The target is a minor tail protein from an unclassified Weaselvirus, possibly just one domain of it. Its binding site is mostly helical, with a few loop residues, and mixes hydrophobic side chains with acidic ones. The binder is an antibody Fv, numbered sequentially along each chain. Every structure and outcome here is computed, and none is measured.

Target: MSNLLDELAALAEEAKKVSEAEEGVAWDLERVGGYHSAYADSFSDTILALTLWQVPVASLVAVYSSPENESKIDQFLDESEDYTISYTDGYKAGIQAVLKVLKEKA

Starting design: VH: EVQLQQSGAELVRPGASVKLSCKASGYSIPIFLSHWVKQTPVHGLEWIGAIFILFGYAVYNQKFKGKATLTADISSTTAYMELRSLTSEDSAVYFCISEYLRRGPDYWGQGTTLTVSS VL: DIVMTQSPSSLAVSAGEKVTLSCKSSQSLLSEFDKKNYLAWYQQKPGLSPTLLIYWASTRLSGVPDRFTGSGSGTDFTLTITSVQAEDLAVYYCKQSVQGVTFGGGTKLEIK

Structure prediction before any mutation:
Amino acid sequence: MSNLLDELAALAEEAKKVSEAEEGVAWDLERVGGYHSAYADSFSDTILALTLWQVPVASLVAVYSSPENESKIDQFLDESEDYTISYTDGYKAGIQAVLKVLKEKA
Amino acid sequence: EVQLQQSGAELVRPGASVKLSCKASGYSIPIFLSHWVKQTPVHGLEWIGAIFILFGYAVYNQKFKGKATLTADISSTTAYMELRSLTSEDSAVYFCISEYLRRGPDYWGQGTTLTVSS
Amino acid sequence: DIVMTQSPSSLAVSAGEKVTLSCKSSQSLLSEFDKKNYLAWYQQKPGLSPTLLIYWASTRLSGVPDRFTGSGSGTDFTLTITSVQAEDLAVYYCKQSVQGVTFGGGTKLEIK
Repeated sequence: MSNLLDELAALAEEAKKVSEAEEGVAWDLERVGGYHSAYADSFSDTILALTLWQVPVASLVAVYSSPENESKIDQFLDESEDYTISYTDGYKAGIQAVLKVLKEKA
Repeated sequence: EVQLQQSGAELVRPGASVKLSCKASGYSIPIFLSHWVKQTPVHGLEWIGAIFILFGYAVYNQKFKGKATLTADISSTTAYMELRSLTSEDSAVYFCISEYLRRGPDYWGQGTTLTVSS
Repeated sequence: DIVMTQSPSSLAVSAGEKVTLSCKSSQSLLSEFDKKNYLAWYQQKPGLSPTLLIYWASTRLSGVPDRFTGSGSGTDFTLTITSVQAEDLAVYYCKQSVQGVTFGGGTKLEIK
């Protein structure tokens, strides 16, 4: 568990640094970042689910692997005025990167 | 900003089931967690569980497993709680609560009173 | 399971007085990943829903009067009201959210 969380946190931090380099200072939560901030957000959401809510790794693997879940992410982000196609693509790419880490360290 | 509207009061007989709803509006970030809480004079505030709206994954207080089922409809941003096999001990005010996963503030609905009476 | 203990269970004070409410958890509420204490304070006035006052132990929600101050870290937390007003008549709850959710038993504040 701690190796998993450490790796996720390191990858989230690296993605945040790339986002800041590409776009400067990140916008608040009411304004959408780009691809790289979305990538980082997917890691941060996963860390919070694992730590605060103790969601089992196997449950996250199942949900993140599901084609239905990918469609739900698309639908939810597409229906929000706050998110761009670039953000949506970044979030989905981040989920796939998170999924790879979860499978390797589970 | 975020506003939660819960369904109206319910009067039901023991043994029945009921489905309560909580519609969210005014949010600007799609990823949030929806909670349900029971309030009685005897037990105070008790957390029932939460559902990740985007992922459809629910977590439950062990006490309420088997009693409560949480679901959500992403397209209408509505969370649901079904309570089954009702008894007088299920009579309470039920609150829904929404929070953004990456933020600190949360938002409470107005509460739904459930009365289970023979 | 994390147990949340609030004290006192009730108190009555005169308007203008300072009160301090205690909330203790059986386990640390400090998250090592973001260094925040997942402790919140709520006010519930008679007949109404609880409303958030303080989150992350000490962050006041926008619009909450600055006479309400949250402090503490780890397992010991306090809510201080520096000049109690008549409208502060309520039950005050603390809540942890590091492992599921647990509310304290509440402190009933009355104004003499």

Problem. Step 1 changes heavy-chain S to T at position 28 and light-chain V to L at position 98. The serine hydrogen-bonds to target D82, and the valine grazes target T51 and L52. Does this damage the interface?

Solution. No, predicted binding holds. The threonine only brushes target S80 and D82, and the leucine only L52, so the lost hydrogen bond seems to matter little. The starting design remains the running best.

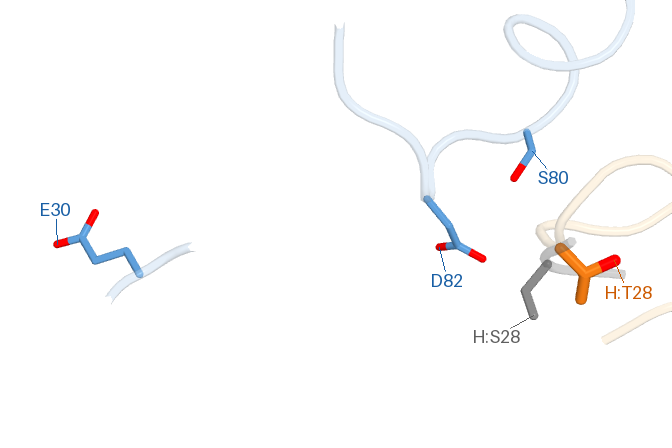
Heavy-chain S to T at position 28 near target E30, S80 and D82, with the old side chain gray, the new one orange and target residues blue. Each close-up shows one of several predicted models, with close polar atoms joined by dashes; the discussion ignores those that don't recur across predictions.

Problem. Step 2 changes light-chain S to H at position 31 in CDR-L1, where the serine makes no steady target contact. Would you regret ordering it?

Solution. No, predicted binding improves greatly. The histidine hydrogen-bonds to target T51 and packs against T51 and L52. Its larger, polar ring probably bridges a gap that serine cannot. This becomes the running best.

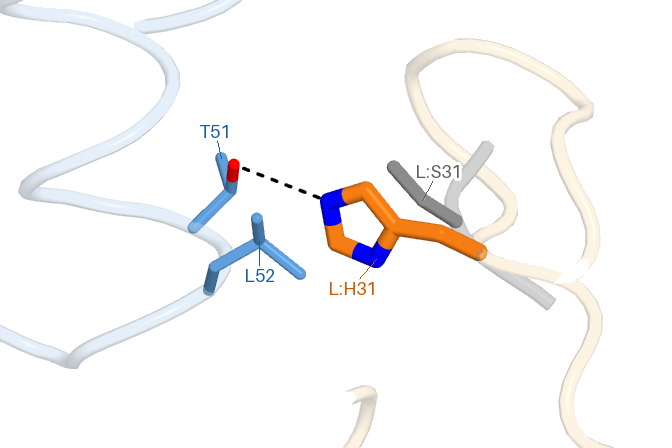
Light-chain S to H at position 31, with target T51 and L52.

Problem. Step 3 changes heavy-chain L to Y at position 33 in CDR-H1, where the leucine packs against target W53. What is the expected outcome?

Solution. Probably diminished binding, so the change is dropped. Tyrosine still meets W53, but nearby contacts rearrange, and heavy-chain S28 loses a backbone hydrogen bond to target Y83. Leucine's size and shape may fit this spot better.

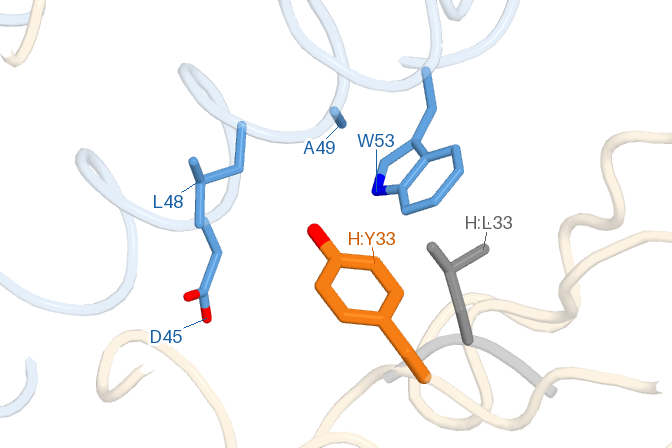
Heavy-chain L to Y at position 33, with target D45, L48, A49 and W53.

Problem. Step 4 changes heavy-chain P to L at position 30, where the proline rests against target F76, L77 and Y91. What is the verdict?

Solution. Neutral in the prediction, and the running best stands. The leucine has no steady target contact, and the backbone bond to target Y83 goes. The contacts do not explain why this costs so little.

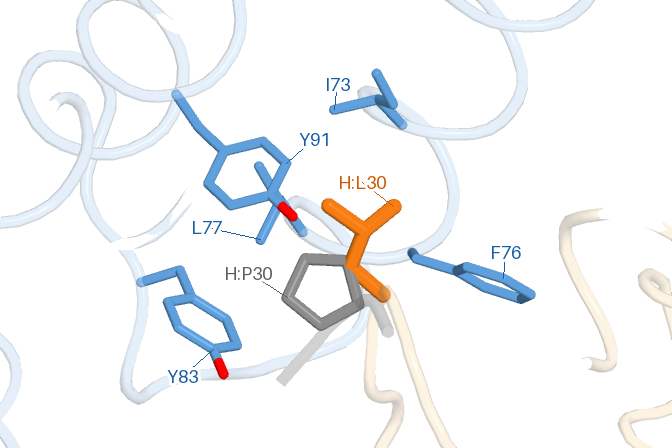
Heavy-chain P to L at position 30, with target F76, L77 and Y91.

Problem. Step 5 changes heavy-chain L to E at position 33, against target W53, and light-chain D to A at position 34, which grazes target L48. Does the interface suffer?

Solution. Yes, binding likely suffers, and neither change is kept. Glutamate packs and hydrogen-bonds with W53, and alanine still grazes L48, but light-chain H31 loses its packing against target T51. Burying a charge may cost more than the new bond returns, though either change could be responsible.

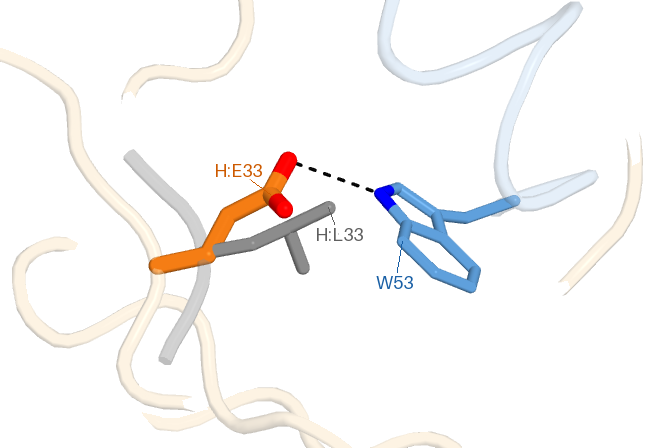
Heavy-chain L to E at position 33, with target W53.

Problem. Step 6 changes heavy-chain V to L at position 59, heavy-chain L to S at position 101, and light-chain H to N at position 31. The valine touches target W53, the leucine covers target D45, L48 and A49, and the histidine holds target T51 and L52. Would ordering this be a mistake?

Solution. Probably, as predicted binding gets far worse, and the set is dropped. The new leucine keeps W53, but serine offers only a hydrogen bond to D45, and asparagine merely skims L48 and L52. Losing packing at two places is a plausible cause.

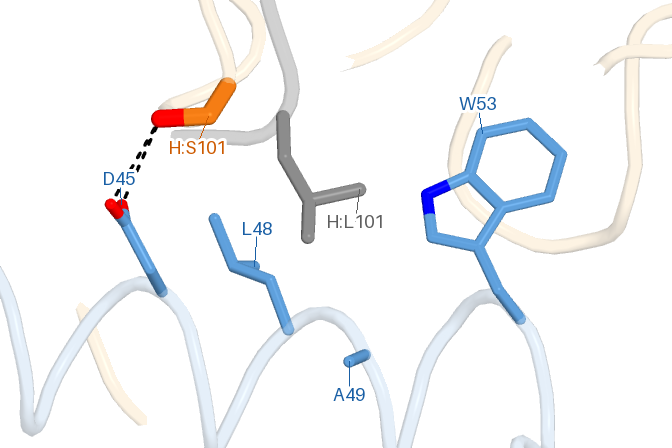
Heavy-chain L to S at position 101, with target D45, L48, A49 and W53.

Problem. Step 7 changes heavy-chain P to L at position 30, heavy-chain L to Q at position 33, and light-chain H to F at position 31. The old residues touch the target's F76 patch, W53, and T51 with L52, respectively. What should we expect?

Solution. Probably much weaker binding, so nothing is kept. Leucine hardly reaches F76, and glutamine hardly reaches W53. Phenylalanine packs against T51 and L52 but lacks histidine's hydrogen bond. Since the proline change was neutral alone, suspicion falls on the other two.

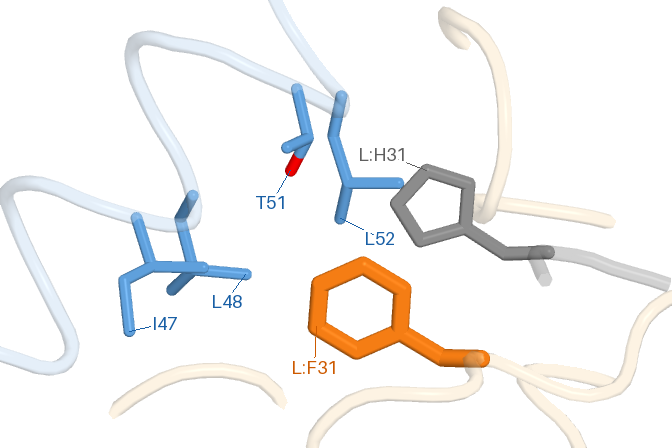
Light-chain H to F at position 31, with target I47, L48, T51 and L52.

Problem. Step 8 changes heavy-chain Y to R at position 57 in CDR-H2 and light-chain S to T at position 97. The tyrosine lies against target V55 and P56, and the serine brushes target L52. What is the verdict?

Solution. Strongly detrimental in the prediction, and both are dropped. Arginine keeps P56 but loses V55, while threonine still just brushes L52. A flexible, charged side chain may cover this nonpolar loop poorly, though its effect is not isolated.

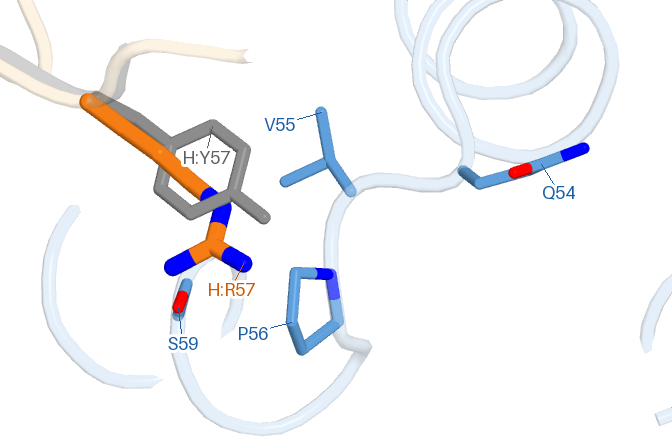
Heavy-chain Y to R at position 57, with target V55 and P56.

Problem. Step 9 changes heavy-chain Y to G at position 27, which packs against target F76, and light-chain S to P at position 97, at the edge of target L52. Is the interface harmed?

Solution. Yes, binding likely weakens, and the running best stands. Glycine loses F76, proline barely reaches L52, and light-chain H31 stops packing against target T51. Either the missing ring or altered loop shapes could be responsible.

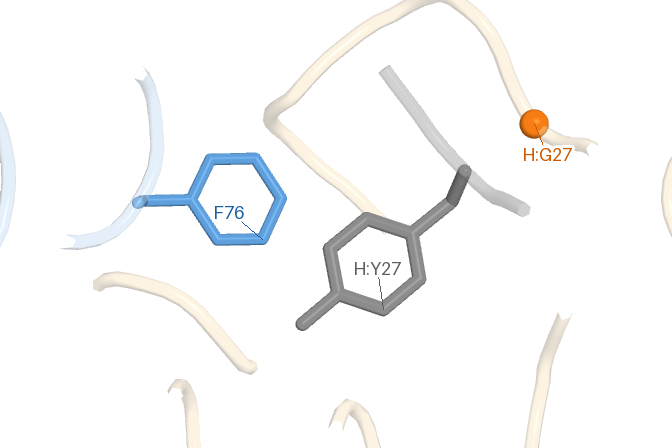
Heavy-chain Y to G at position 27, with target F76.

Problem. Step 10 changes heavy-chain L to P at position 33, against target W53. Is this an order you would regret?

Solution. Probably, since predicted binding gets worse, and leucine stays. Proline scarcely touches W53, and the binder shifts on the target. Its short, rigid ring likely cannot reproduce leucine's fit.

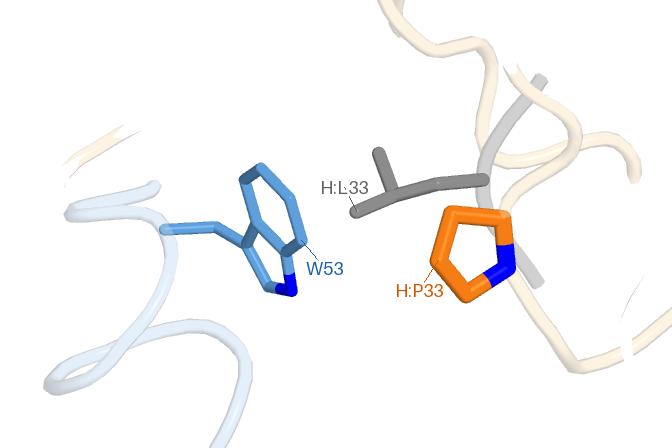
Heavy-chain L to P at position 33, with target W53.

Problem. Step 11 changes heavy-chain Y to F at position 57, heavy-chain L to F at position 101, and light-chain S to L at position 97. The tyrosine covers target V55 and P56, the leucine covers target D45, L48 and A49, and the serine grazes target L52. How is binding expected to respond?

Solution. It probably weakens, and the set is dropped. Positions 57 and 97 keep their contacts, but heavy-chain F101 retains only L48. A flat ring may fit this helix less well than branched leucine, although the changes cannot be separated.

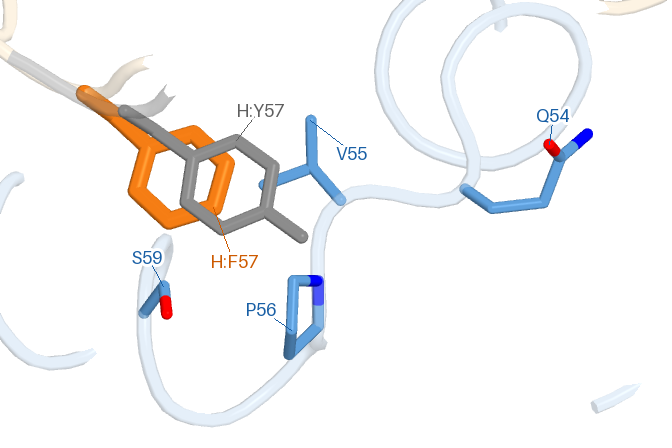
Heavy-chain Y to F at position 57, with target V55, P56 and S59.

Problem. Step 12 changes heavy-chain R to Y at position 103 in CDR-H3, where the arginine leans on target L29. What is the verdict?

Solution. Predicted to be neutral, leaving the running best in place. Tyrosine makes no steady target contact, which suggests that touching L29 contributes little.

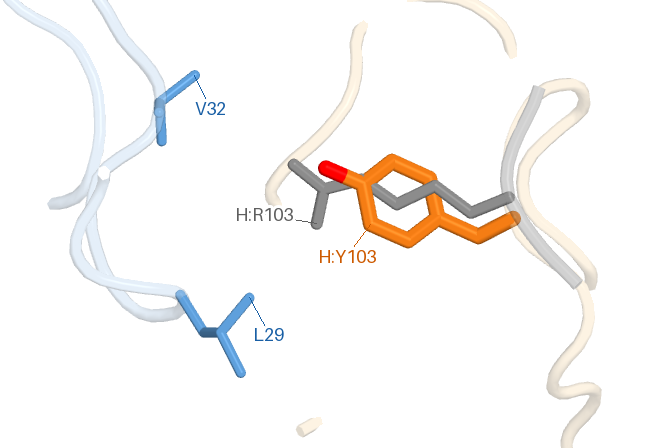
Heavy-chain R to Y at position 103, with target L29 and V32.

Problem. Step 13 makes three heavy-chain changes: Y to F at position 27, L to D at position 33, and Y to F at position 57. The old residues touch target F76, W53, and V55 with P56, respectively. Do these damage the interface?

Solution. Yes, binding likely suffers, and none is kept. Heavy-chain F57 keeps its partners and adds target S59, but F27 and D33 make no steady contact. Losing leucine's fit against W53 would match the earlier steps, without proving the cause.

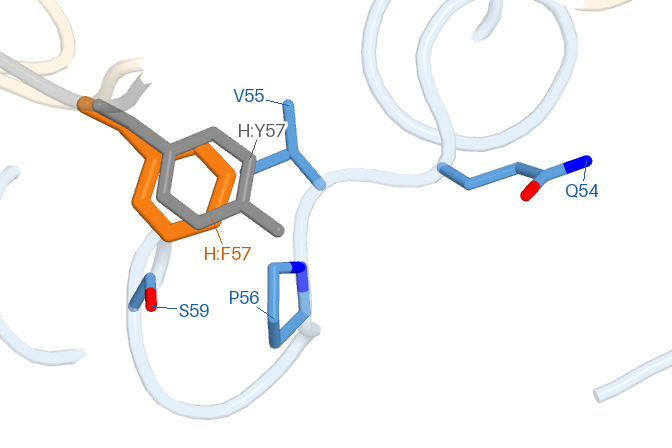
Heavy-chain Y to F at position 57, with target V55, P56 and S59.

Problem. Step 14 makes three heavy-chain changes: I to V at position 31, L to D at position 54, and A to T at position 58. The isoleucine touches target D45 and Y91, the leucine touches target I73, and the alanine has no steady contact. Would you regret this order?

Solution. No, predicted binding improves, giving a new running best. Valine keeps D45, and threonine stays out of contact. The aspartate forms a backbone hydrogen bond with target K72, and heavy-chain S75 gains one with target Q75. These bonds, and perhaps an acid near a lysine, may outweigh the lost packing, but the credit belongs to the set.

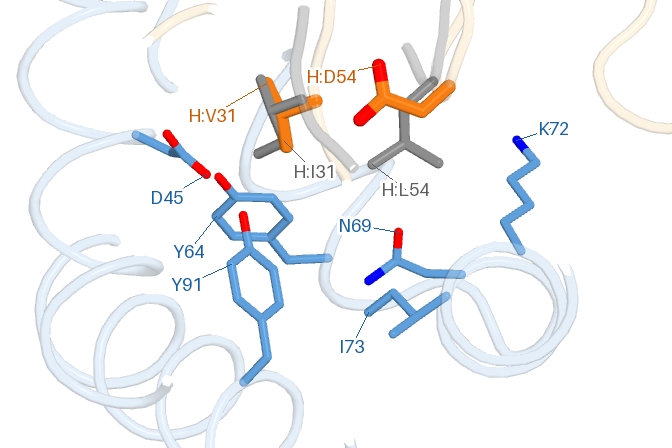
Heavy-chain I to V at position 31 and L to D at position 54, with target D45, K72, I73 and Y91.

Problem. Step 15 changes heavy-chain I to G at position 29, which packs against target Y83, and heavy-chain F to K at position 32, which has no steady contact. What is the expected outcome?

Solution. Probably improved binding, and the pair joins the running best. Glycine makes a backbone hydrogen bond to target E79, while lysine has no steady contact and heavy-chain Y27 lets go of target F76. Glycine may let the loop settle differently, and lysine may suit the acidic target, but neither is tested alone.

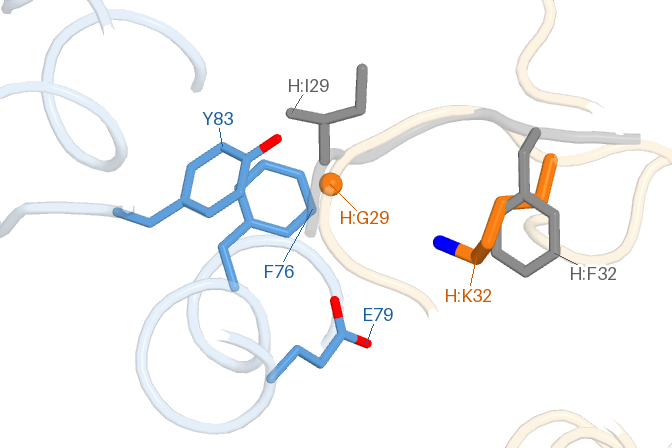
Heavy-chain I to G at position 29 and F to K at position 32, with target F76, E79 and Y83.

Problem. Step 16 changes heavy-chain S to I at position 34, heavy-chain G to Q at position 56, and light-chain L to Y at position 61. None of the old residues steadily touches the target. What is the verdict?

Solution. Neutral in the prediction, so they are not kept. The new residues also stay out of contact, which probably explains the result.

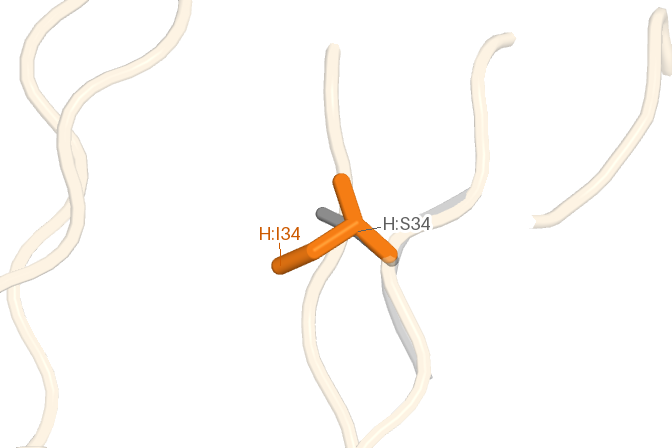
Heavy-chain S to I at position 34, with no target residue close enough to draw.

The overall best is the design from step 15, which carries the changes of steps 2, 14 and 15. It is predicted to bind far better than the start, with a confidently modelled interface.

Final design: VH: EVQLQQSGAELVRPGASVKLSCKASGYSGPVKLSHWVKQTPVHGLEWIGAIFIDFGYTVYNQKFKGKATLTADISSTTAYMELRSLTSEDSAVYFCISEYLRRGPDYWGQGTTLTVSS VL: DIVMTQSPSSLAVSAGEKVTLSCKSSQSLLHEFDKKNYLAWYQQKPGLSPTLLIYWASTRLSGVPDRFTGSGSGTDFTLTITSVQAEDLAVYYCKQSVQGVTFGGGTKLEIK

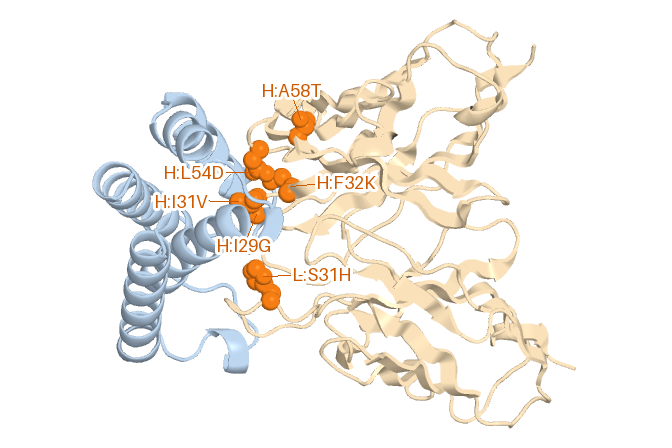
The final complex, with the target pale blue, the binder pale orange and side chains that differ from the start as orange spheres.

The predictions favor a binder that encloses target W53, here with heavy-chain L33, H35, W47, F52 and V59. Leucine suits position 33, where tyrosine and proline each do worse alone. The clearest single gain is light-chain H31, a polar ring that both packs and hydrogen-bonds at target T51 and L52. Along the same helix, the favored design keeps branched heavy-chain L101 against target L48 and A49. Heavy-chain R102, never varied, forms salt bridges with target D41 and D45.

The predictions also favor an aromatic ring at heavy-chain position 57, over target V55 and P56. Heavy-chain G29 and D54, each introduced with other changes, add backbone hydrogen bonds to target E79 and K72. On evidence from combined changes, the things to avoid are charged or polar residues at heavy-chain position 33, arginine at 57, serine or phenylalanine at 101, and asparagine or phenylalanine in place of light-chain H31.